# Nanobody designs against Pseudomonas valyl-tRNA synthetase

Target sequence: MRKTWIALIPLVVAGIAHSAQAKELASNDQYMCSWGAGTAARAQELKLSGVSLYAARQKIQVYKFAKSWMRMMALGITEQTYDSPSRLKPTAVRQSFYEDCVRYKLARK

Starting nanobody, numbered sequentially along the chain: QLQLVESGGGLVQAGGSMRLSCAASRNIGGYIVGWHRQAPGKQRELVAKIMYGVVLYADSVKGRFTISRDNTKNTVYLQMNSLKVEDTAVYYCAAEDIFTEELYWGQGTQVTVSS

In silico complex, binder last:
């Protein structure tokens, strides 16, 4: 999808769906929501695989992100994912995160 | 230039609560907004950040502090509960542009927790 953290998640292969019904969302915001959704899906994969939160945080802290916001979102999303009792499939988590992100960003406009 | 103005600081007894506000001069939708604090003789440290509804807390405040945003008011809040003497510091609002990485700071507000 996008070229940084999402590119390192082997399951991040998502086309961007365009909809005339969707309220206009700037392409930068679409990118951010897609990137965050991929991050949430990866965190869910780790959680379901039995990787501890501590180990997941260590991987994120040593990773060389291109931008500081990427590390911030990766850490925050991962902690939220692990705090949830949800056992949903990563694909469901991806979709839910994306929809919430879009709704949150549009409400701020 | 983005302007940030903190308010809500003051004196509070340990165990008490206080809410800080950070008012921005324009829409902050493209920013990571957060709170940092600096105690006397210490380096400024992160307290909490918020971006797109995703939050991150320093371990020392997790469970006691809550960062939130009013989508209608360009304002970010820090709700501080179960305050400790160790929370005494000047609290700064900061905003980082997520694309340019330019960083903007408020002037700070003093929080003093008495035992």
């Amino acid at each position: 999808m996008r070229k940084t953290w999402i590119a390192l998640i082997p399951l991040v292969v998502a086309g961007i769906a365009h909809s005339a019904q969707a309220k206009e969302l700037a392409s930068n915001d679409q990118y951010m929501c897609s990137w965050g959704a991929g991050t949430a899906a990866r965190a869910q994969e780790l959680k379901l695989s039995g990787v501890s939160l501590y180990a997941a945080r260590q991987k994120i802290q040593v990773y060389k992100f291109a931008k500081s916001w990427m590390r911030m979102m990766a850490l925050g999303i991962t902690e939220q994912t692990y705090d949830s009792p949800s056992r949903l499939k990563p694909t469901a988590v991806r979709q839910s995160f994306y929809e919430d992100c879009v709704r949150y960003k549009l409400a701020r406009k | 230039q983005l302007q940030l103005v903190e308010s809500g600081g003051g004196l509070v007894q340990a165990g008490g609560s206080m809410r800080l506000s950070c008012a921005a001069s324009r829409n902050i939708g493209g920013y990571i907004v957060g709170w940092h604090r600096q105690a006397p003789g210490k380096q400024r440290e992160l307290v909490a950040k918020i971006m797109y509804g995703v939050v991150l807390y320093a371990d020392s405040v997790k469970g006691r502090f809550t960062i939130s945003r009013d989508n209608t008011k360009n304002t970010v809040y820090l709700q501080m509960n179960s305050l400790k003497v160790e929370d005494t510091a000047v609290y700064y609002c900061a905003a980082e542009d997520i694309f340019t990485e330019e960083l903007y700071w408020g002037q700070g507000t003093q929080v003093t927790v008495s035992s």

All structures and binding outcomes here are computed predictions, not measurements.

## CDR2 and its neighbours

Q: What does Y52->M in the binder's CDR2 do to the starting design?

A: Predicted affinity decreases. Y52 hydrogen-bonds to target D29 and rests against target M32 and K105. The methionine design cannot be placed reliably, so losing those contacts is only a possible explanation. The start remains the incumbent, the best design so far.

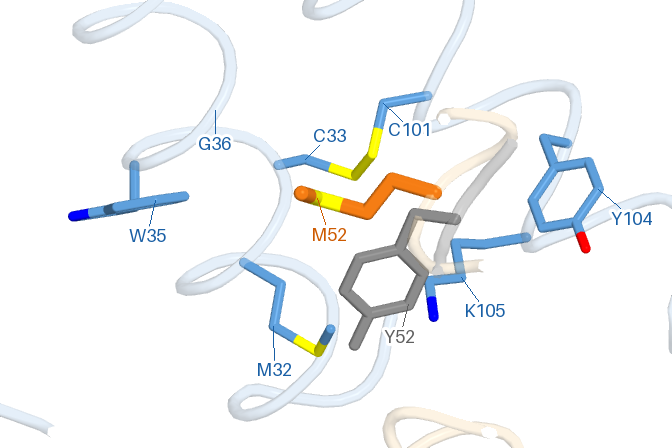
Y52->M near target M32, Y104 and K105, with the old side chain gray, the new one orange and target residues blue. Throughout, dashed lines are the polar contacts of just the one model drawn; a bond that most other predictions lack is treated as absent in the text.

Q: What about G53->F, one position along?

A: Predicted affinity increases greatly, and this design becomes the incumbent. Glycine only grazes target Y104, whereas phenylalanine lies against F97, D100, C101 and Y104 in a helical part of the target. The ring probably fills a largely hydrophobic space that glycine leaves empty. Binder N71 also gains a hydrogen bond to target Y104, while binder Y52 loses its bond to target D29.

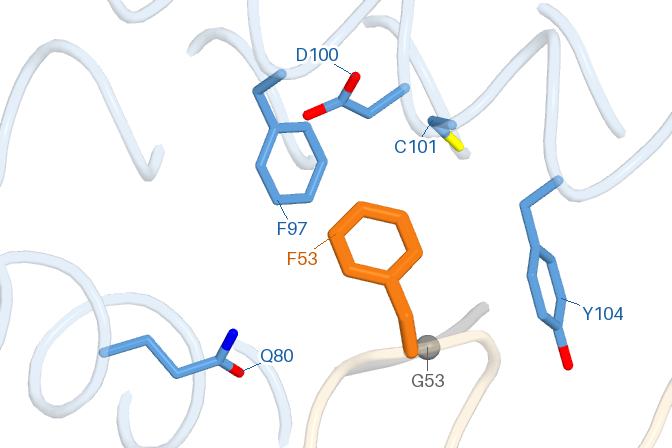
G53->F beside target F97, D100, C101 and Y104.

Q: How does the incumbent respond to V54->L?

A: There is a large decrease in predicted affinity. V54 nestles against target M73, G76, I77 and F97, while the leucine design has no dependable pose. Target G76 lacks a side chain and allows a close approach, which may leave no room for the longer leucine.

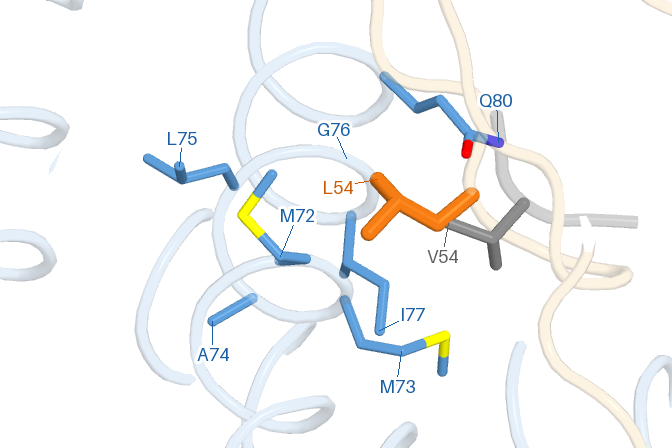
V54->L, laid onto the incumbent's pose, near target M73, G76 and I77.

Q: What happens when I32->M in CDR1 joins M51->F, F53->M and L56->I in CDR2?

A: Predicted affinity decreases sharply. In the incumbent, I32 touches target W69, M51 meets W69 and M73, L56 meets M72 and L75, and F53 covers the patch around F97. The replacements are all hydrophobic, so shape may be the problem, but the new pose is uncertain and no single substitution can be blamed.

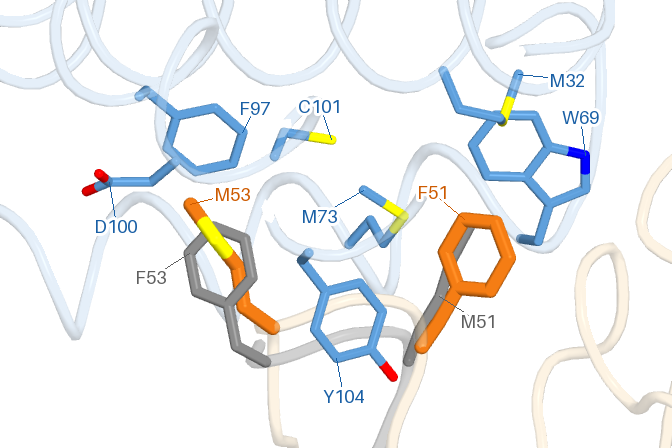
F53->M and M51->F with target W69, M73, F97 and Y104.

Q: How do Y52->F, F53->L and V55->I fare alongside F99->D in CDR3?

A: They produce a large decrease in predicted affinity. L53 keeps only target C101 from the patch that F53 covers. F52 still reaches target M32, Y104 and K105, and I55 preserves a backbone hydrogen bond to target Q80. D99 exchanges contact with target N28 and M32 for a backbone hydrogen bond to K67. Poorer packing at position 53 is a plausible cause, though this design does not isolate it.

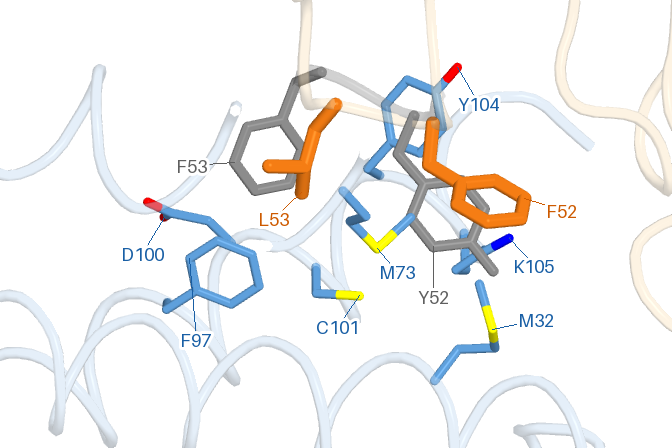
Y52->F and F53->L among target M32, C101, Y104 and K105.

Q: What follows from G29->E, Y52->W, V54->T and E96->V, spread across all three CDRs?

A: Predicted affinity decreases steeply, and no reliable pose emerges. Valine cannot reproduce E96's side-chain hydrogen bonding with target S68, and threonine brings a hydroxyl to V54's nonpolar site. Tryptophan adds bulk, while glutamate adds charge near target K105 and R108. Their effects cannot be separated.

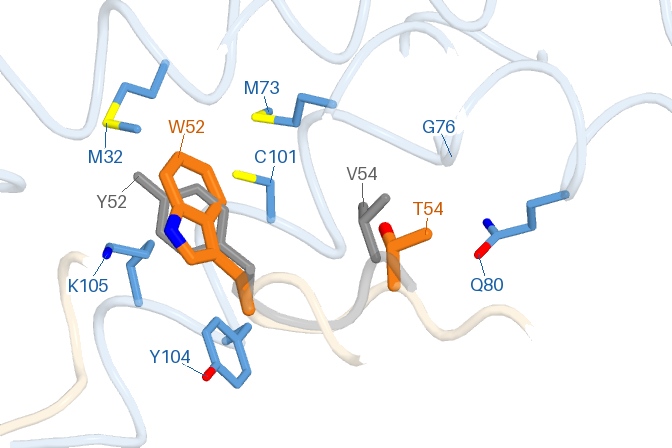
Y52->W and V54->T near target M32, M73, G76 and Y104.

Q: What does V54->N do alone?

A: Predicted affinity again decreases greatly, with the binder's placement left uncertain. A polar amide probably suits target M73, I77 and F97 poorly. Taken with the leucine result, this suggests that position 54 needs both compactness and hydrophobicity.

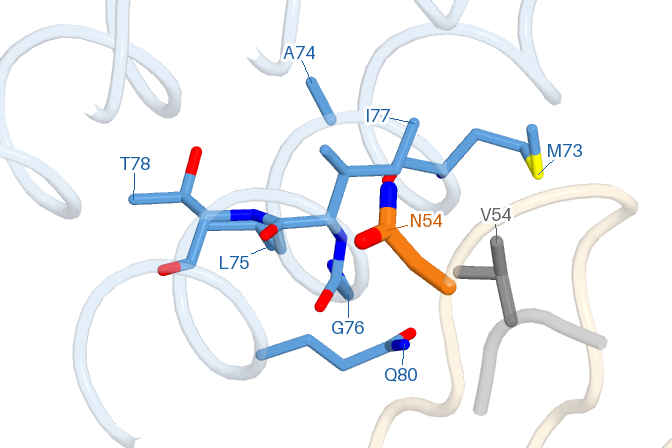
V54->N, laid onto the incumbent's pose, beside target M73, G76 and I77.

Q: And F53->L by itself?

A: This substitution is enough for a large decrease in predicted affinity. Leucine retains target F97, D100 and C101 but misses Y104, and binder N71 loses its hydrogen bond to that tyrosine. Hydrophobicity alone seems insufficient here, and reach and shape probably matter too.

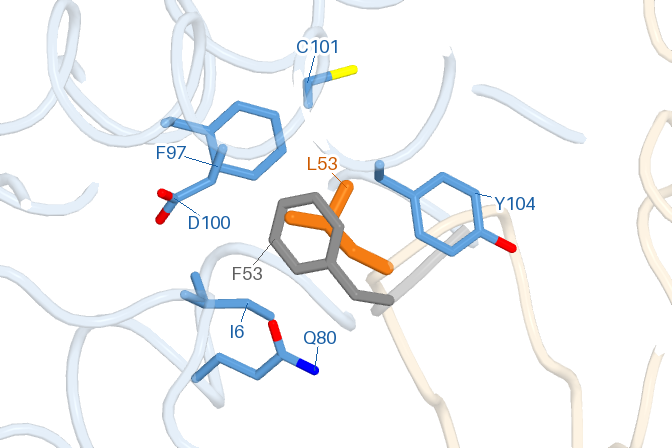
F53->L with target F97, D100, C101 and Y104.

## CDR1 and CDR3

Q: Does I28->Q in CDR1 make a difference?

A: Predicted affinity is essentially unchanged, so the G53->F design remains the incumbent. Neither residue makes lasting contact with the target, which probably explains the tolerance. Binder N71 gains a hydrogen bond to target R108 without evident benefit.

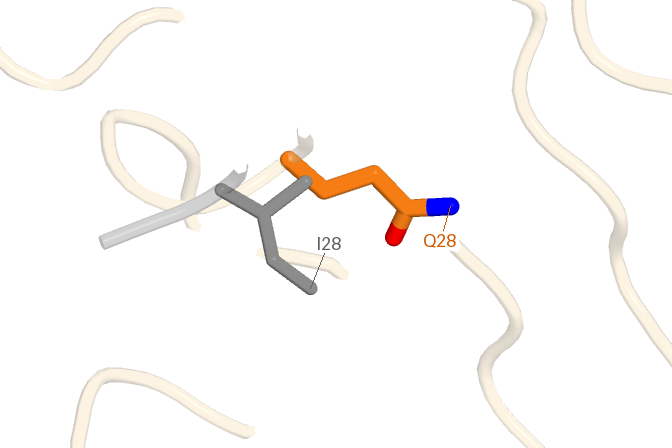
I28->Q, with no target residue close enough to be drawn.

Q: What is the effect of G29->D next door?

A: A large increase in predicted affinity makes this the new incumbent, carrying both D29 and F53. Glycine merely brushes target K105 and R108, while aspartate forms salt bridges with both and lies against R108. Matching this positive patch with a negative charge appears to outweigh the loss of the hydrogen bond between binder N71 and target Y104.

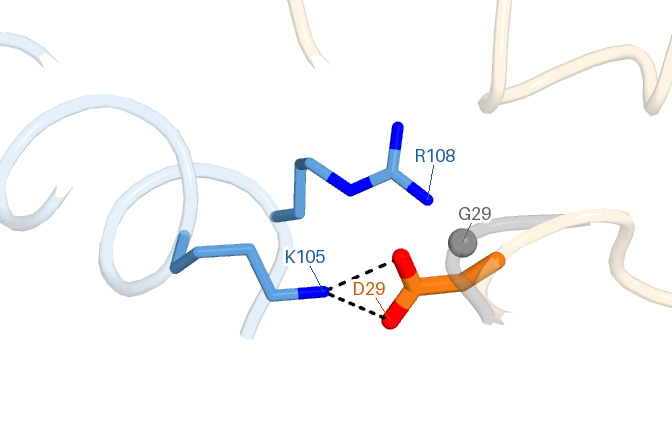
G29->D beside target K105 and R108.

Q: How does E101->D in CDR3 compare?

A: Predicted affinity decreases. E101 rests against target K67 and hydrogen-bonds to S68, including its backbone. Aspartate forms a salt bridge with K67 but gives up S68, probably because it is one carbon shorter. A new salt bridge need not repay lost hydrogen bonds.

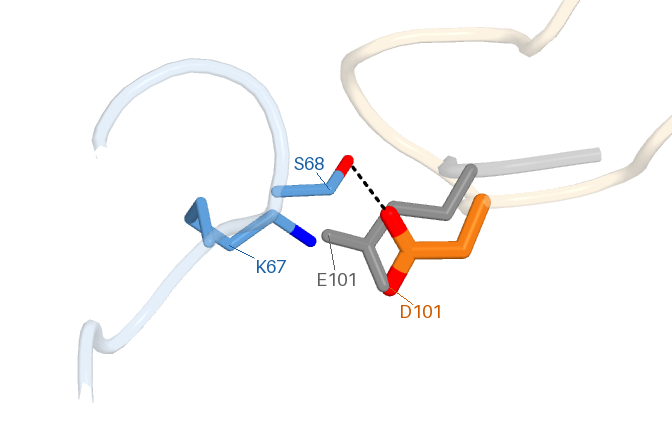
E101->D near target K67 and S68.

Q: What comes of combining D29->L, I32->M, E96->D and I98->L?

A: Predicted affinity decreases substantially. L29 touches target Y104 and R108 but cannot form salt bridges, and D96 loses the hydrogen bond to target S68. Binder M32 and L98 keep their predecessors' packing partners, with L98 adding a backbone hydrogen bond to target W69. The lost polar contacts are the likelier cause, although neither loss is tested alone.

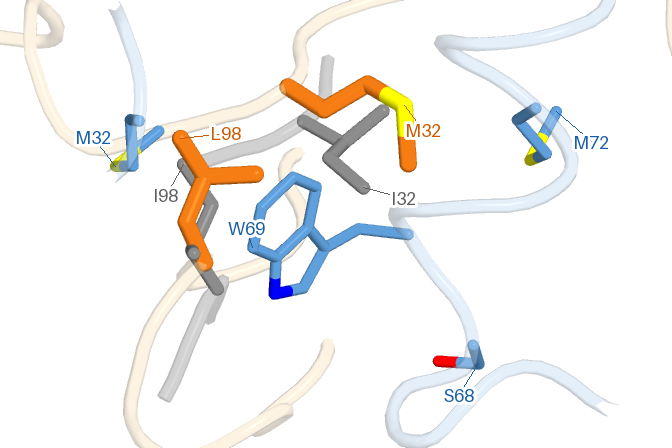
I98->L and I32->M with target M32, S68, W69 and M72.

## Around target M32, W69 and Y104

Q: Where do I32->S, K49->T, Y52->R and F53->V leave the binder?

A: Predicted affinity decreases by a wide margin. S32 loses target W69 and M72, T49 scarcely reaches target M72, and V53 loses target D100 while keeping F97, C101 and Y104. R52 gains a salt bridge with target D29. The smaller side chains plausibly sacrifice more packing than this charge pair can offset, but their individual shares are unknown.

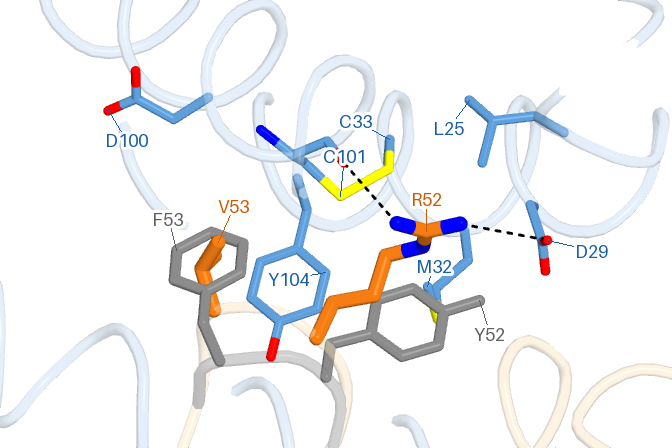
Y52->R and F53->V near target D29, M32, C101 and Y104.

Q: What does I98->Y do in CDR3?

A: It decreases predicted affinity. Tyrosine keeps isoleucine's contacts with target M32 and W69 and adds a backbone hydrogen bond to W69. However, binder F99 loses target M32, and binder N71 loses target R108. The larger ring may disturb its surroundings, though the contacts do not clearly explain the result.

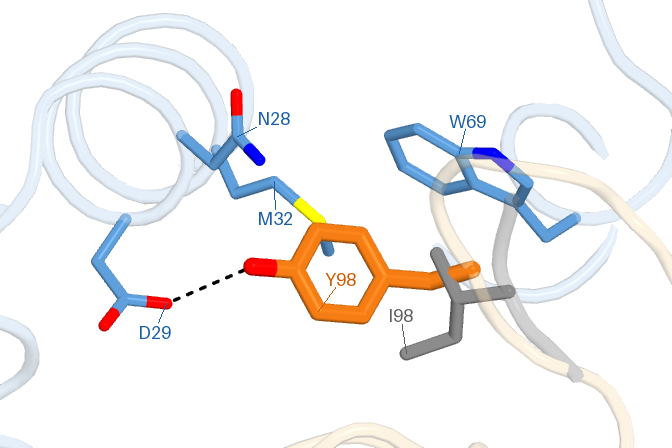
I98->Y among target N28, D29, M32 and W69.

Q: How do M51->L, Y52->V, F53->M and F99->D perform together?

A: Predicted affinity increases, and all four substitutions pass into the incumbent. L51 adds target M32 while retaining W69, M72 and M73. M53 covers the same target residues as phenylalanine, including D100 and Y104. V52 gives up target M32, C101 and K105 but keeps its packing and backbone hydrogen bond with Y104. D99 sheds target N28 and M32 and keeps the backbone hydrogen bond to K67.

The loops may fit better as a whole, but no substitution can take individual credit. F53->M and F99->D also appear in earlier unfavorable combinations, so a group's outcome says little about each member.

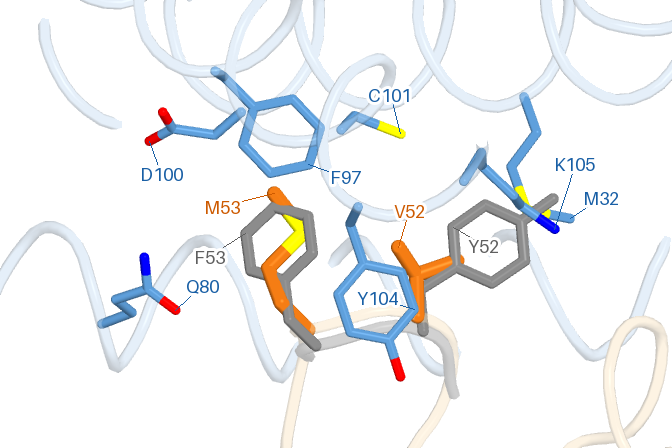
F53->M and Y52->V with target M32, F97, D100, C101 and Y104.

Q: What happens with V52->M in this setting?

A: Predicted affinity holds about steady, and the incumbent keeps V52. Methionine touches target M32, M73, C101, Y104 and K105 but lacks valine's backbone hydrogen bond to Y104, so the changes may cancel. Methionine ranks below tyrosine in the starting design, which suggests that its effect depends on its neighbours and on the residue it replaces.

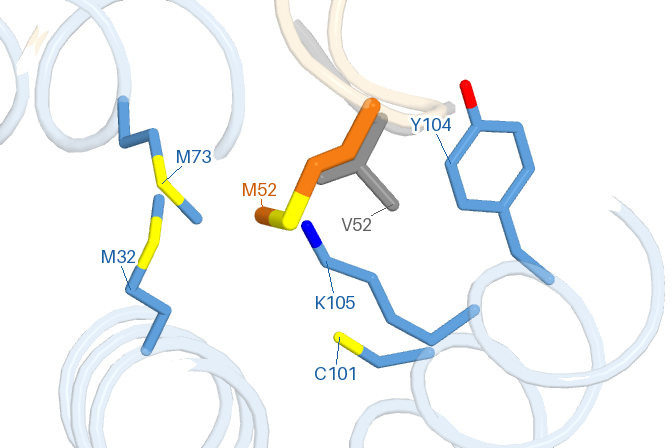
V52->M near target M32, M73, C101, Y104 and K105.

## The whole interface

The best design overall carries G29->D, M51->L, Y52->V, G53->M and F99->D. Its predicted affinity is far above that of the start, and its interface is modelled with confidence.

Its sequence: QLQLVESGGGLVQAGGSMRLSCAASRNIDGYIVGWHRQAPGKQRELVAKILVMVVLYADSVKGRFTISRDNTKNTVYLQMNSLKVEDTAVYYCAAEDIDTEELYWGQGTQVTVSS

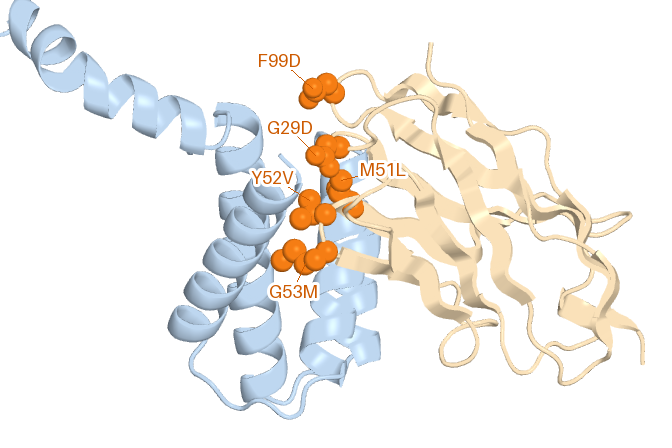
The final complex, with the target pale blue, the binder pale orange and side chains that differ from the start as orange spheres.

The predictions favor a closely fitted hydrophobic CDR2. Binder position 53 does best with phenylalanine or, in the final combination, methionine, spanning target F97, D100, C101 and Y104. Position 54 suits compact valine against target M73, G76 and I77. Nonpolar side chains at binder positions 32, 51 and 98 surround target W69, while position 52 can be small in the right company.

Around this core, the predictions favor aspartate at binder position 29, facing target K105 and R108; the R108 salt bridge persists in the final design. They also favor glutamates at binder positions 96 and 101, long enough to reach target S68. Framework D59 and K62 pair with target R57 and E79, though their importance is untested.

The substitutions predicted to be worth avoiding are glycine or leucine at binder position 53, leucine or asparagine at 54, tyrosine at 98 and aspartate at 101.